Q: The target is a DNA-binding protein from Burkholderiales.

Target sequence: MLEKSDSKRGQAVSDSSLSGSNAGPEKIYLDALEKGIWQIQSCTECRKAIFYPRNVCPHCGGTALSWIAPSGNGTVYSSSTIHRSQEHGGDYNVSLIDLDEGARMMSTVLGCAPLDVKIGMPVKARIDSSATQPRVVFDVVEVGK

Starting antibody Fv, numbered sequentially along each chain: VH: EVKLHQSGAELVNPGASVKISCKAPGYVSKGPNMEWVKQRPGHGLEWIGEILWDDGKTNYNEKFKDKATFTADTSSNTAYMQLSSLTSDDSAVYYCAKKSLKYWGQGTTVTVSS VL: DIELTQSPSSMYASLGERVTITCKASQDHVFAINWFQQKPGKSPKTLIYHKDKLADGVPSRFSGSGSGQDYSLIISSLEFEDMGIYYCLQINFLSLTFGGGTKLELK

Computed backbone of the complex, before any changes:
Amino acid sequence: MLEKSDSKRGQAVSDSSLSGSNAGPEKIYLDALEKGIWQIQSCTECRKAIFYPRNVCPHCGGTALSWIAPSGNGTVYSSSTIHRSQEHGGDYNVSLIDLDEGARMMSTVLGCAPLDVKIGMPVKARIDSSATQPRVVFDVVEVGK
Amino acid sequence: EVKLHQSGAELVNPGASVKISCKAPGYVSKGPNMEWVKQRPGHGLEWIGEILWDDGKTNYNEKFKDKATFTADTSSNTAYMQLSSLTSDDSAVYYCAKKSLKYWGQGTTVTVSS
Amino acid sequence: DIELTQSPSSMYASLGERVTITCKASQDHVFAINWFQQKPGKSPKTLIYHKDKLADGVPSRFSGSGSGQDYSLIISSLEFEDMGIYYCLQINFLSLTFGGGTKLELK
Repeated sequence: MLEKSDSKRGQAVSDSSLSGSNAGPEKIYLDALEKGIWQIQSCTECRKAIFYPRNVCPHCGGTALSWIAPSGNGTVYSSSTIHRSQEHGGDYNVSLIDLDEGARMMSTVLGCAPLDVKIGMPVKARIDSSATQPRVVFDVVEVGK
Repeated sequence: EVKLHQSGAELVNPGASVKISCKAPGYVSKGPNMEWVKQRPGHGLEWIGEILWDDGKTNYNEKFKDKATFTADTSSNTAYMQLSSLTSDDSAVYYCAKKSLKYWGQGTTVTVSS
Repeated sequence: DIELTQSPSSMYASLGERVTITCKASQDHVFAINWFQQKPGKSPKTLIYHKDKLADGVPSRFSGSGSGQDYSLIISSLEFEDMGIYYCLQINFLSLTFGGGTKLELK
């Protein structure tokens, strides 16, 4: 039996979940994260996903943008280790993640050592509220490992 | 004011294939996708799918994934849809469109002989 | 599966009348709704995109409205040239779904 967990990929965000109507797109994005809601933009004219938040589609120049709820699924496109003293938290990973929705974003991959993050690894997003500001991070998806 | 130009009408035999072209002018062709729509006489409109201009990836309506094949030639701003294994159910007007069907071609009539 | 229910399937209206055509989405998170007019033998013509934005060259008597699952195309004062078939389209991130159409005829 095949059940598709990605059936909700890119589902439009309800208008009731948006903050003030005159807020810029970055503020809307960050305010949603404070509420535990991760949403990104997509153009309704070309249907390409967009990250970072903005007012104009970089793909087609359209201005008709809507917010979607990403599935959280993605793949590591590139990975680097940032070396940092133990006093400042130690080494951490910085990776570019290709979201299943098609947007690419920079983030941190957790769930293995920073150097063990490899191109092509499947990852799953979560909101990390443990720091001073909430952020989206990615965990390595462990299937049979 | 039609922005997209499609190839002309086709009369074809059952079991054959047909290839429809759709040329977009440069200012419209910059969008990332070309979309295809079917309309049979007395029926509504059906979205067949799309091809993404930049990387050639395709997204098919499940109903058409074994019927339609999309290709594109970015150097000529031209997209193509090939319909294979034609039957009478494939007799229809086929449209290309861009930007979530904001811009339309003039349509190409395909008639599959009985 | 996503469904888009368009009503009515056909209607008669008089010149100058306010005409409303509705579409109901099967889910309340709608990415966008577009509206089209099609004349016999012609390709569809876009009237409204992204729920309520008027396409270039479309007369201001046409408007779109709605939220949640319920969307409408409105013709504020019907003119003779407005006869034809009207379609709504639900735009989803991965697919497009058409309504069944509304044939608008002069009474």

A: Nothing here is measured; every structure and every effect on binding is a model's prediction.

Q: VL H50, in CDR-L2, hydrogen-bonds to target T44 and rests against T44 and A64. Before I order VL H50→R, does it help or hurt binding?

A: Predicted binding suffers badly. The model cannot place this design reliably, so there are no new contacts to read. Arginine may be too long to reproduce the fit of the compact histidine ring. The starting design remains our template.

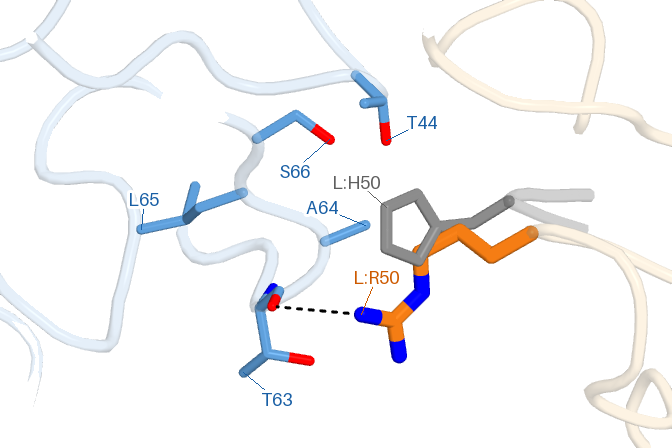
VL H50→R beside target T44, T63, A64, L65 and S66, with the old side chain gray, the new one orange and the target's residues blue. Throughout, dashed lines are the polar contacts of just the one model drawn; the discussion ignores those that don't recur across predictions.

Q: VH S100, in CDR-H3, lies against target E45 and hydrogen-bonds to the backbone of T44 and E45. Should VH S100→W be considered a gain-of-binding edit?

A: No, it is predicted to lose a great deal of binding, and no dependable complex emerges. Serine sits right against the target's main chain, where a bulky indole probably has no room. The template stays.

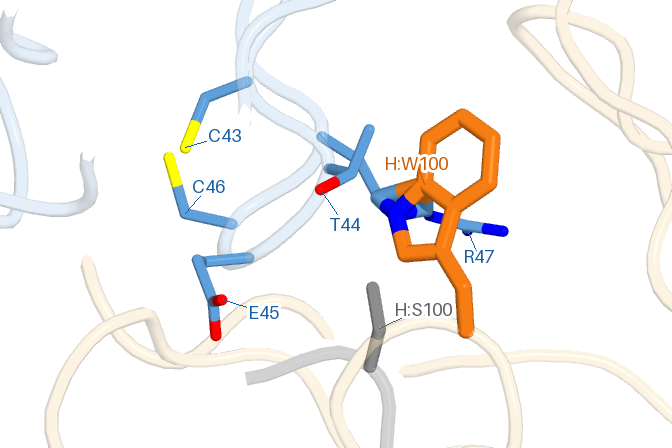
VH S100→W with target C43, T44, E45, C46 and R47.

Q: VL V30, in CDR-L1, grazes target A12. VL F93, in CDR-L3, contacts target G10, S42, A49, I68 and E101, and its backbone hydrogen-bonds to R47. How would binding shift with VL V30→L and VL F93→L?

A: It is predicted to weaken, so neither edit is kept. VL L30 still only grazes A12, while VL L93 retains just E101. New contacts from VL F31 to target R47 and from VL H50 to target L65 and S66 do not compensate. Losing the broad aromatic ring is the likelier cause, though the edits come together.

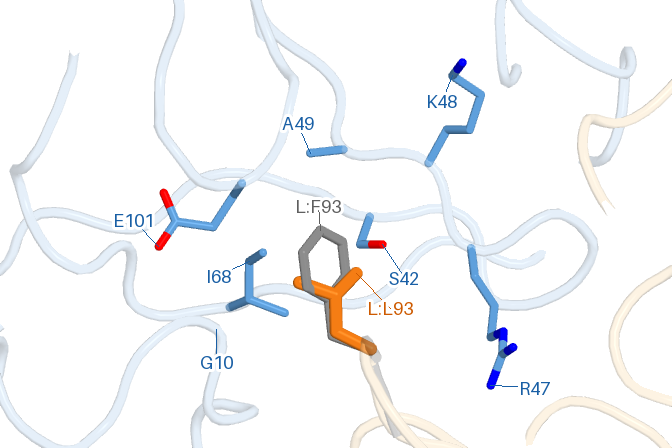
VL F93→L among target G10, S42, R47, K48, A49, I68 and E101.

Q: VH L52, in CDR-H2, only just reaches target K48. What would you expect from VH L52→Y?

A: Expect stronger binding. The tyrosine hydrogen-bonds to the backbone of target C46 and lies against K48. Elsewhere, VH D55 gains a salt bridge to target K48 and VH S100 a hydrogen bond to target R47, while VL F93 loses its bond to R47 and VL L94 eases off target R9. Tyrosine plausibly suits this spot by offering a ring for the lysine's aliphatic stem and a hydroxyl for the backbone. This design becomes the template.

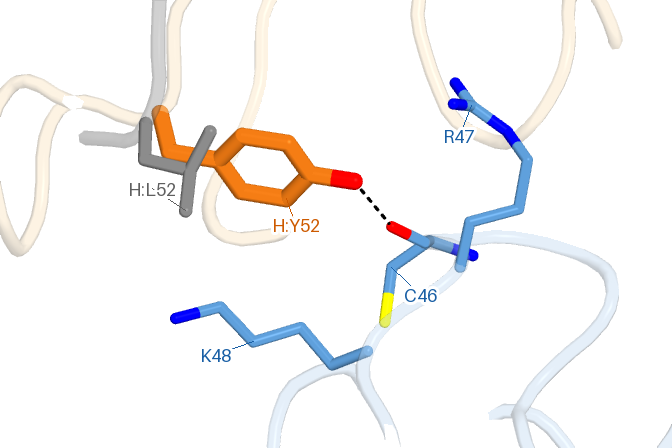
VH L52→Y with target C46, R47 and K48.

Q: Neither VH S29, in CDR-H1, nor VL K53, in CDR-L2, holds a steady contact with the target. Does combining VH S29→D and VL K53→R enhance binding?

A: Yes, it enhances predicted binding. VH D29 still has no stable partner, but VL R53 hydrogen-bonds to both the backbone and side chain of target T63 and leans on A64. The salt bridge from VH D55 to target K48 is lost. Arginine's branched head, with its several donors, is the likelier source of the gain, although an indirect effect of the aspartate cannot be excluded. Both edits join the template.

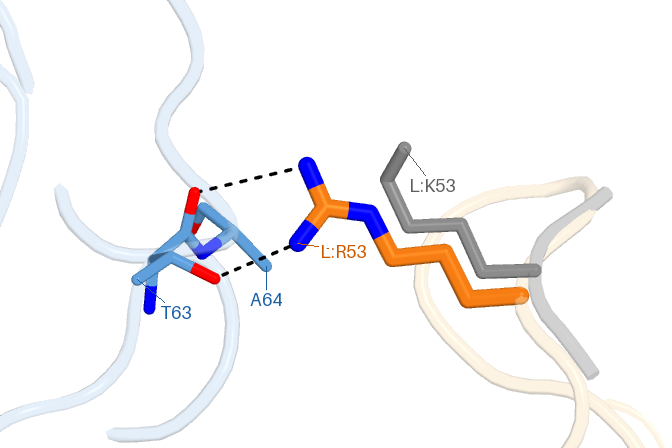
VL K53→R with target T63 and A64.

Q: VH G31, in CDR-H1, brushes target C60, and VL L94, in CDR-L3, brushes target R9 and R47. Before VH G31→N and VL L94→R go on the order sheet, what do they do to binding?

A: Binding suffers in the prediction. VH N31 lightly touches target C46 and C60, VL R94 hydrogen-bonds to the backbone of target E101, and VH Y52 settles against C46. VH K57 also escapes a close like-charge approach to target R9. However, VH P32 loses its packing against target C46 and K48. Replacing the flexible glycine may reshape CDR-H1 and dislodge that proline, but either edit could be responsible. Both are dropped.

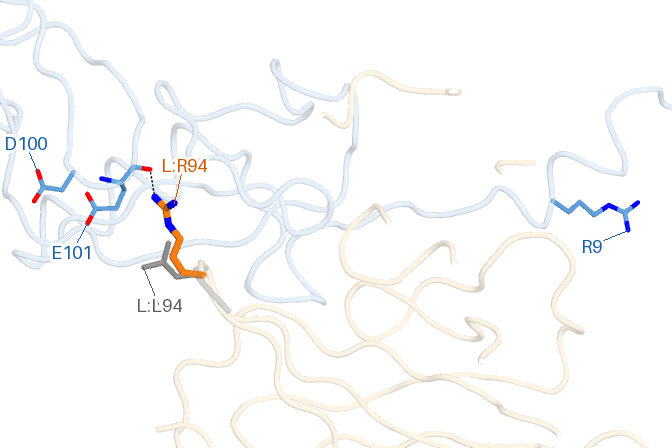
VL L94→R with target R9, D100 and E101.

Q: VH D55, in CDR-H2, now only skims target K48, while VL F93 still covers target G10, S42, A49, I68 and E101. Is the design with VH D55→Q and VL F93→L a gain-of-binding variant?

A: No, the model has it losing binding, and the template stands. VH Q55 makes no lasting contact, and VL L93 has only glancing ones with target S42, R47, I68 and E101. Both designs with this leucine fare worse, which points toward the missing ring. Removing a negative charge near target K48 may also contribute.

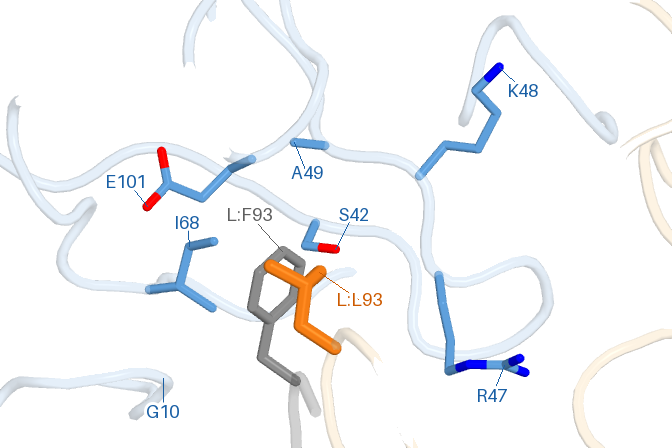
VL F93→L with target G10, S42, R47, K48, A49, I68 and E101.

Q: Back in CDR-L1, VL V30 grazes target A12. How would binding shift if the template took on VL V30→N?

A: It is not expected to shift. The asparagine brushes target A12 and V13, and VH K57 again loses its close approach to target R9. Such a marginal position probably cares little whether its side chain is greasy or polar. The template keeps valine.

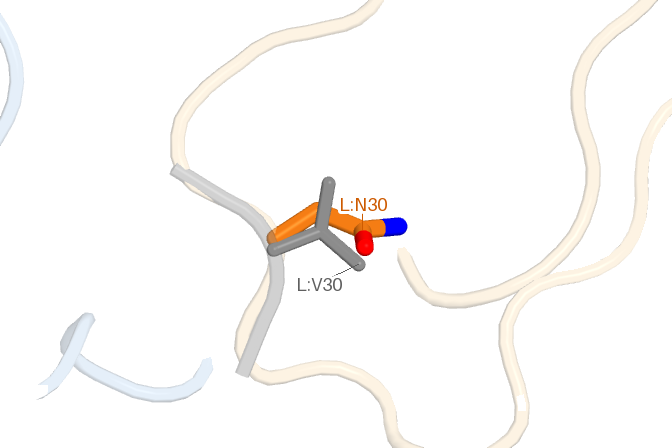
VL V30→N, with no target residue near enough to be drawn.

Q: VL L96, in CDR-L3, rests against target R47. What would you expect if VL L96→A were applied?

A: Expect roughly unchanged binding. Alanine no longer reaches the target, VH S100 loses its hydrogen bond to target R47, and VL H29 comes away from target S14. These losses may be tolerated because R47 still has salt bridges to VH E35 and VH E50, along with packing from VL I91. The edit is not carried forward.

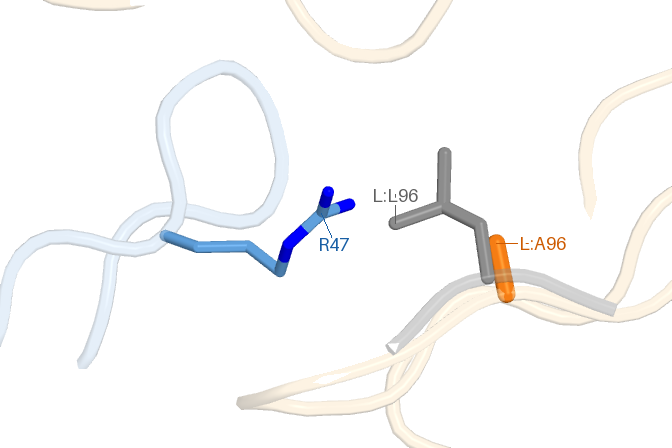
VL L96→A beside target R47.

Q: In the template, VL H29 of CDR-L1 sits against target S14. Does VL H29→D enhance binding?

A: No, predicted binding is essentially unaltered. The aspartate gives up S14 and only skims target A12, which suggests that the histidine's contact is worth little. The template is unchanged.

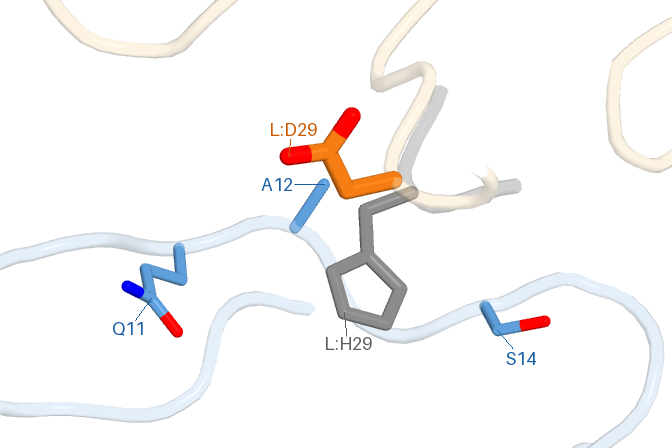
VL H29→D with target Q11, A12 and S14.

Q: VH S100 holds the backbone of target T44 and E45 and now also hydrogen-bonds to R47. VL D28, in CDR-L1, lightly touches target S14 and D15. Before I order VH S100→W with VL D28→Y, does the pair help or hurt?

A: It hurts predicted binding severely. No trustworthy bound arrangement appears, so neither new side chain can be assigned contacts. VH S100→W does the same by itself in the starting design, making crowding by tryptophan the probable cause and leaving the tyrosine's effect unknown. Neither edit is kept.

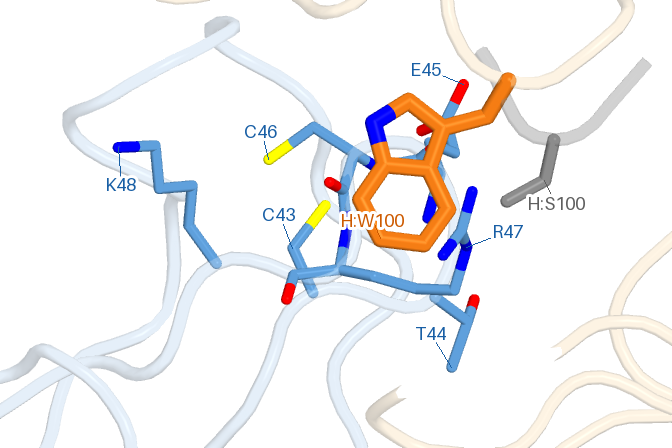
VH S100→W laid onto the template's pose, with target C43, T44, E45, C46, R47 and K48.

Q: VH Y52 bonds to the backbone of target C46 and lies against K48, and VL F93 covers its patch around target S42, A49 and I68. Should VH Y52→Q with VL F93→Y count as a gain of binding?

A: No, it is a predicted loss, so the template holds. VH Q52 loses the hydrogen bond and only brushes C46 and K48. VL Y93 keeps target G10, S42, I68 and E101 but loses A49. Since that patch is largely preserved, the glutamine looks the more costly edit, though this design cannot show that the added hydroxyl is harmless.

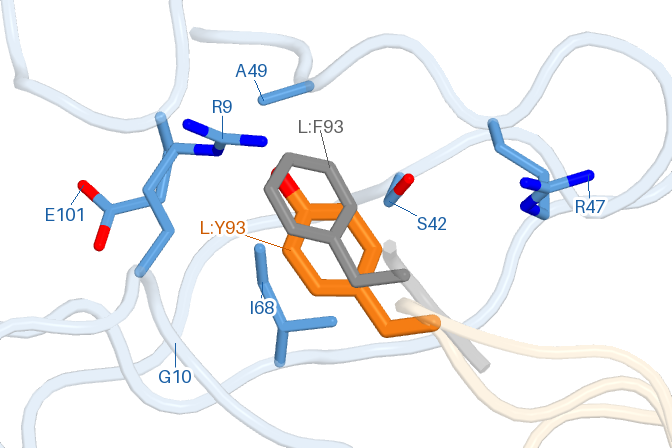
VL F93→Y among target R9, G10, S42, R47, A49, I68 and E101.

Q: VL L94 has only faint contact with target R9 and R47. How would binding shift with VL L94→Y?

A: It would probably not shift, according to the model. Tyrosine extends toward target D100 and E101 as well, but every contact stays faint, so the larger ring seems to find no snug site. VH K57 is again clear of target R9, with no evident net benefit. The leucine stays.

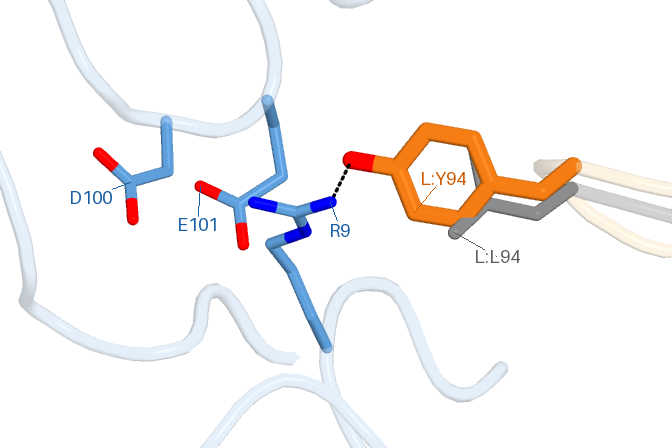
VL L94→Y with target R9, D100 and E101.

Q: VL D28 just reaches target S14 and D15. What would you expect from VL D28→W alone?

A: Expect about the same binding. The tryptophan finds no consistent partner on the target. This position probably lies at the rim, where bulk can point into solvent at little cost or gain. The edit is not adopted.

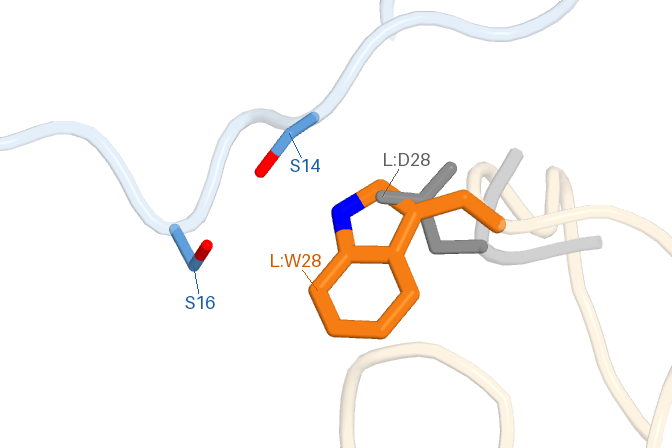
VL D28→W with target S14 and S16.

Q: Which design is best overall?

A: The template carrying VH L52→Y, VH S29→D and VL K53→R. It is predicted to bind far better than the starting design, although confidence in its modelled interface is only moderate.

Final sequence: VH: EVKLHQSGAELVNPGASVKISCKAPGYVDKGPNMEWVKQRPGHGLEWIGEIYWDDGKTNYNEKFKDKATFTADTSSNTAYMQLSSLTSDDSAVYYCAKKSLKYWGQGTTVTVSS VL: DIELTQSPSSMYASLGERVTITCKASQDHVFAINWFQQKPGKSPKTLIYHKDRLADGVPSRFSGSGSGQDYSLIISSLEFEDMGIYYCLQINFLSLTFGGGTKLELK

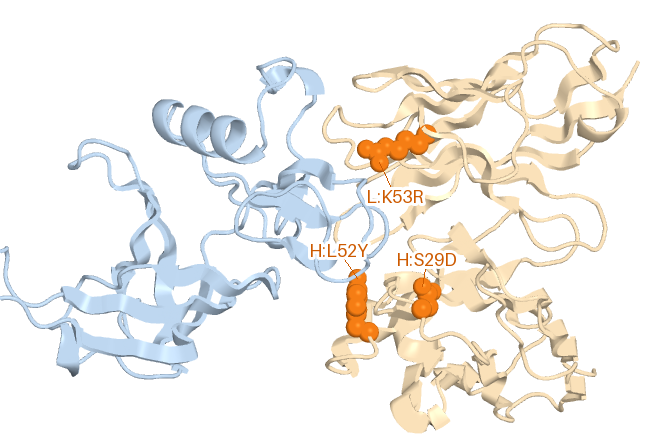
The whole final complex, with the target pale blue, the binder pale orange and the side chains that differ from the start as orange spheres.

Q: What does this target want from a binder?

A: The predictions favor a close fit around target S42 to A49, with complementary charges. VH E35 and VH E50 pair with target R47, VH D54 with target K48, and VH K99 and VH K102 with target E45. VL F31 spreads over the surface around target S42, T44 and I68. None of these binder residues is edited, so their importance is inferred from contacts alone.

Among the edited positions, the predictions favor a small serine at VH 100 against the target's backbone, a compact histidine at VL 50 beside target T44, and tyrosine at VH 52 to engage target C46 and K48. On the weaker evidence of paired edits, they also favor phenylalanine at VL 93 for broad packing and arginine at VL 53 for hydrogen bonds to target T63.

They argue most strongly against tryptophan at VH 100 and arginine at VL 50, and more tentatively against leucine at VL 93, glutamine at VH 52, and VH G31→N combined with VL L94→R. The single edits at VL 28, 29, 30, 94 and 96 leave predicted binding about where it is, so those positions appear to allow some variation.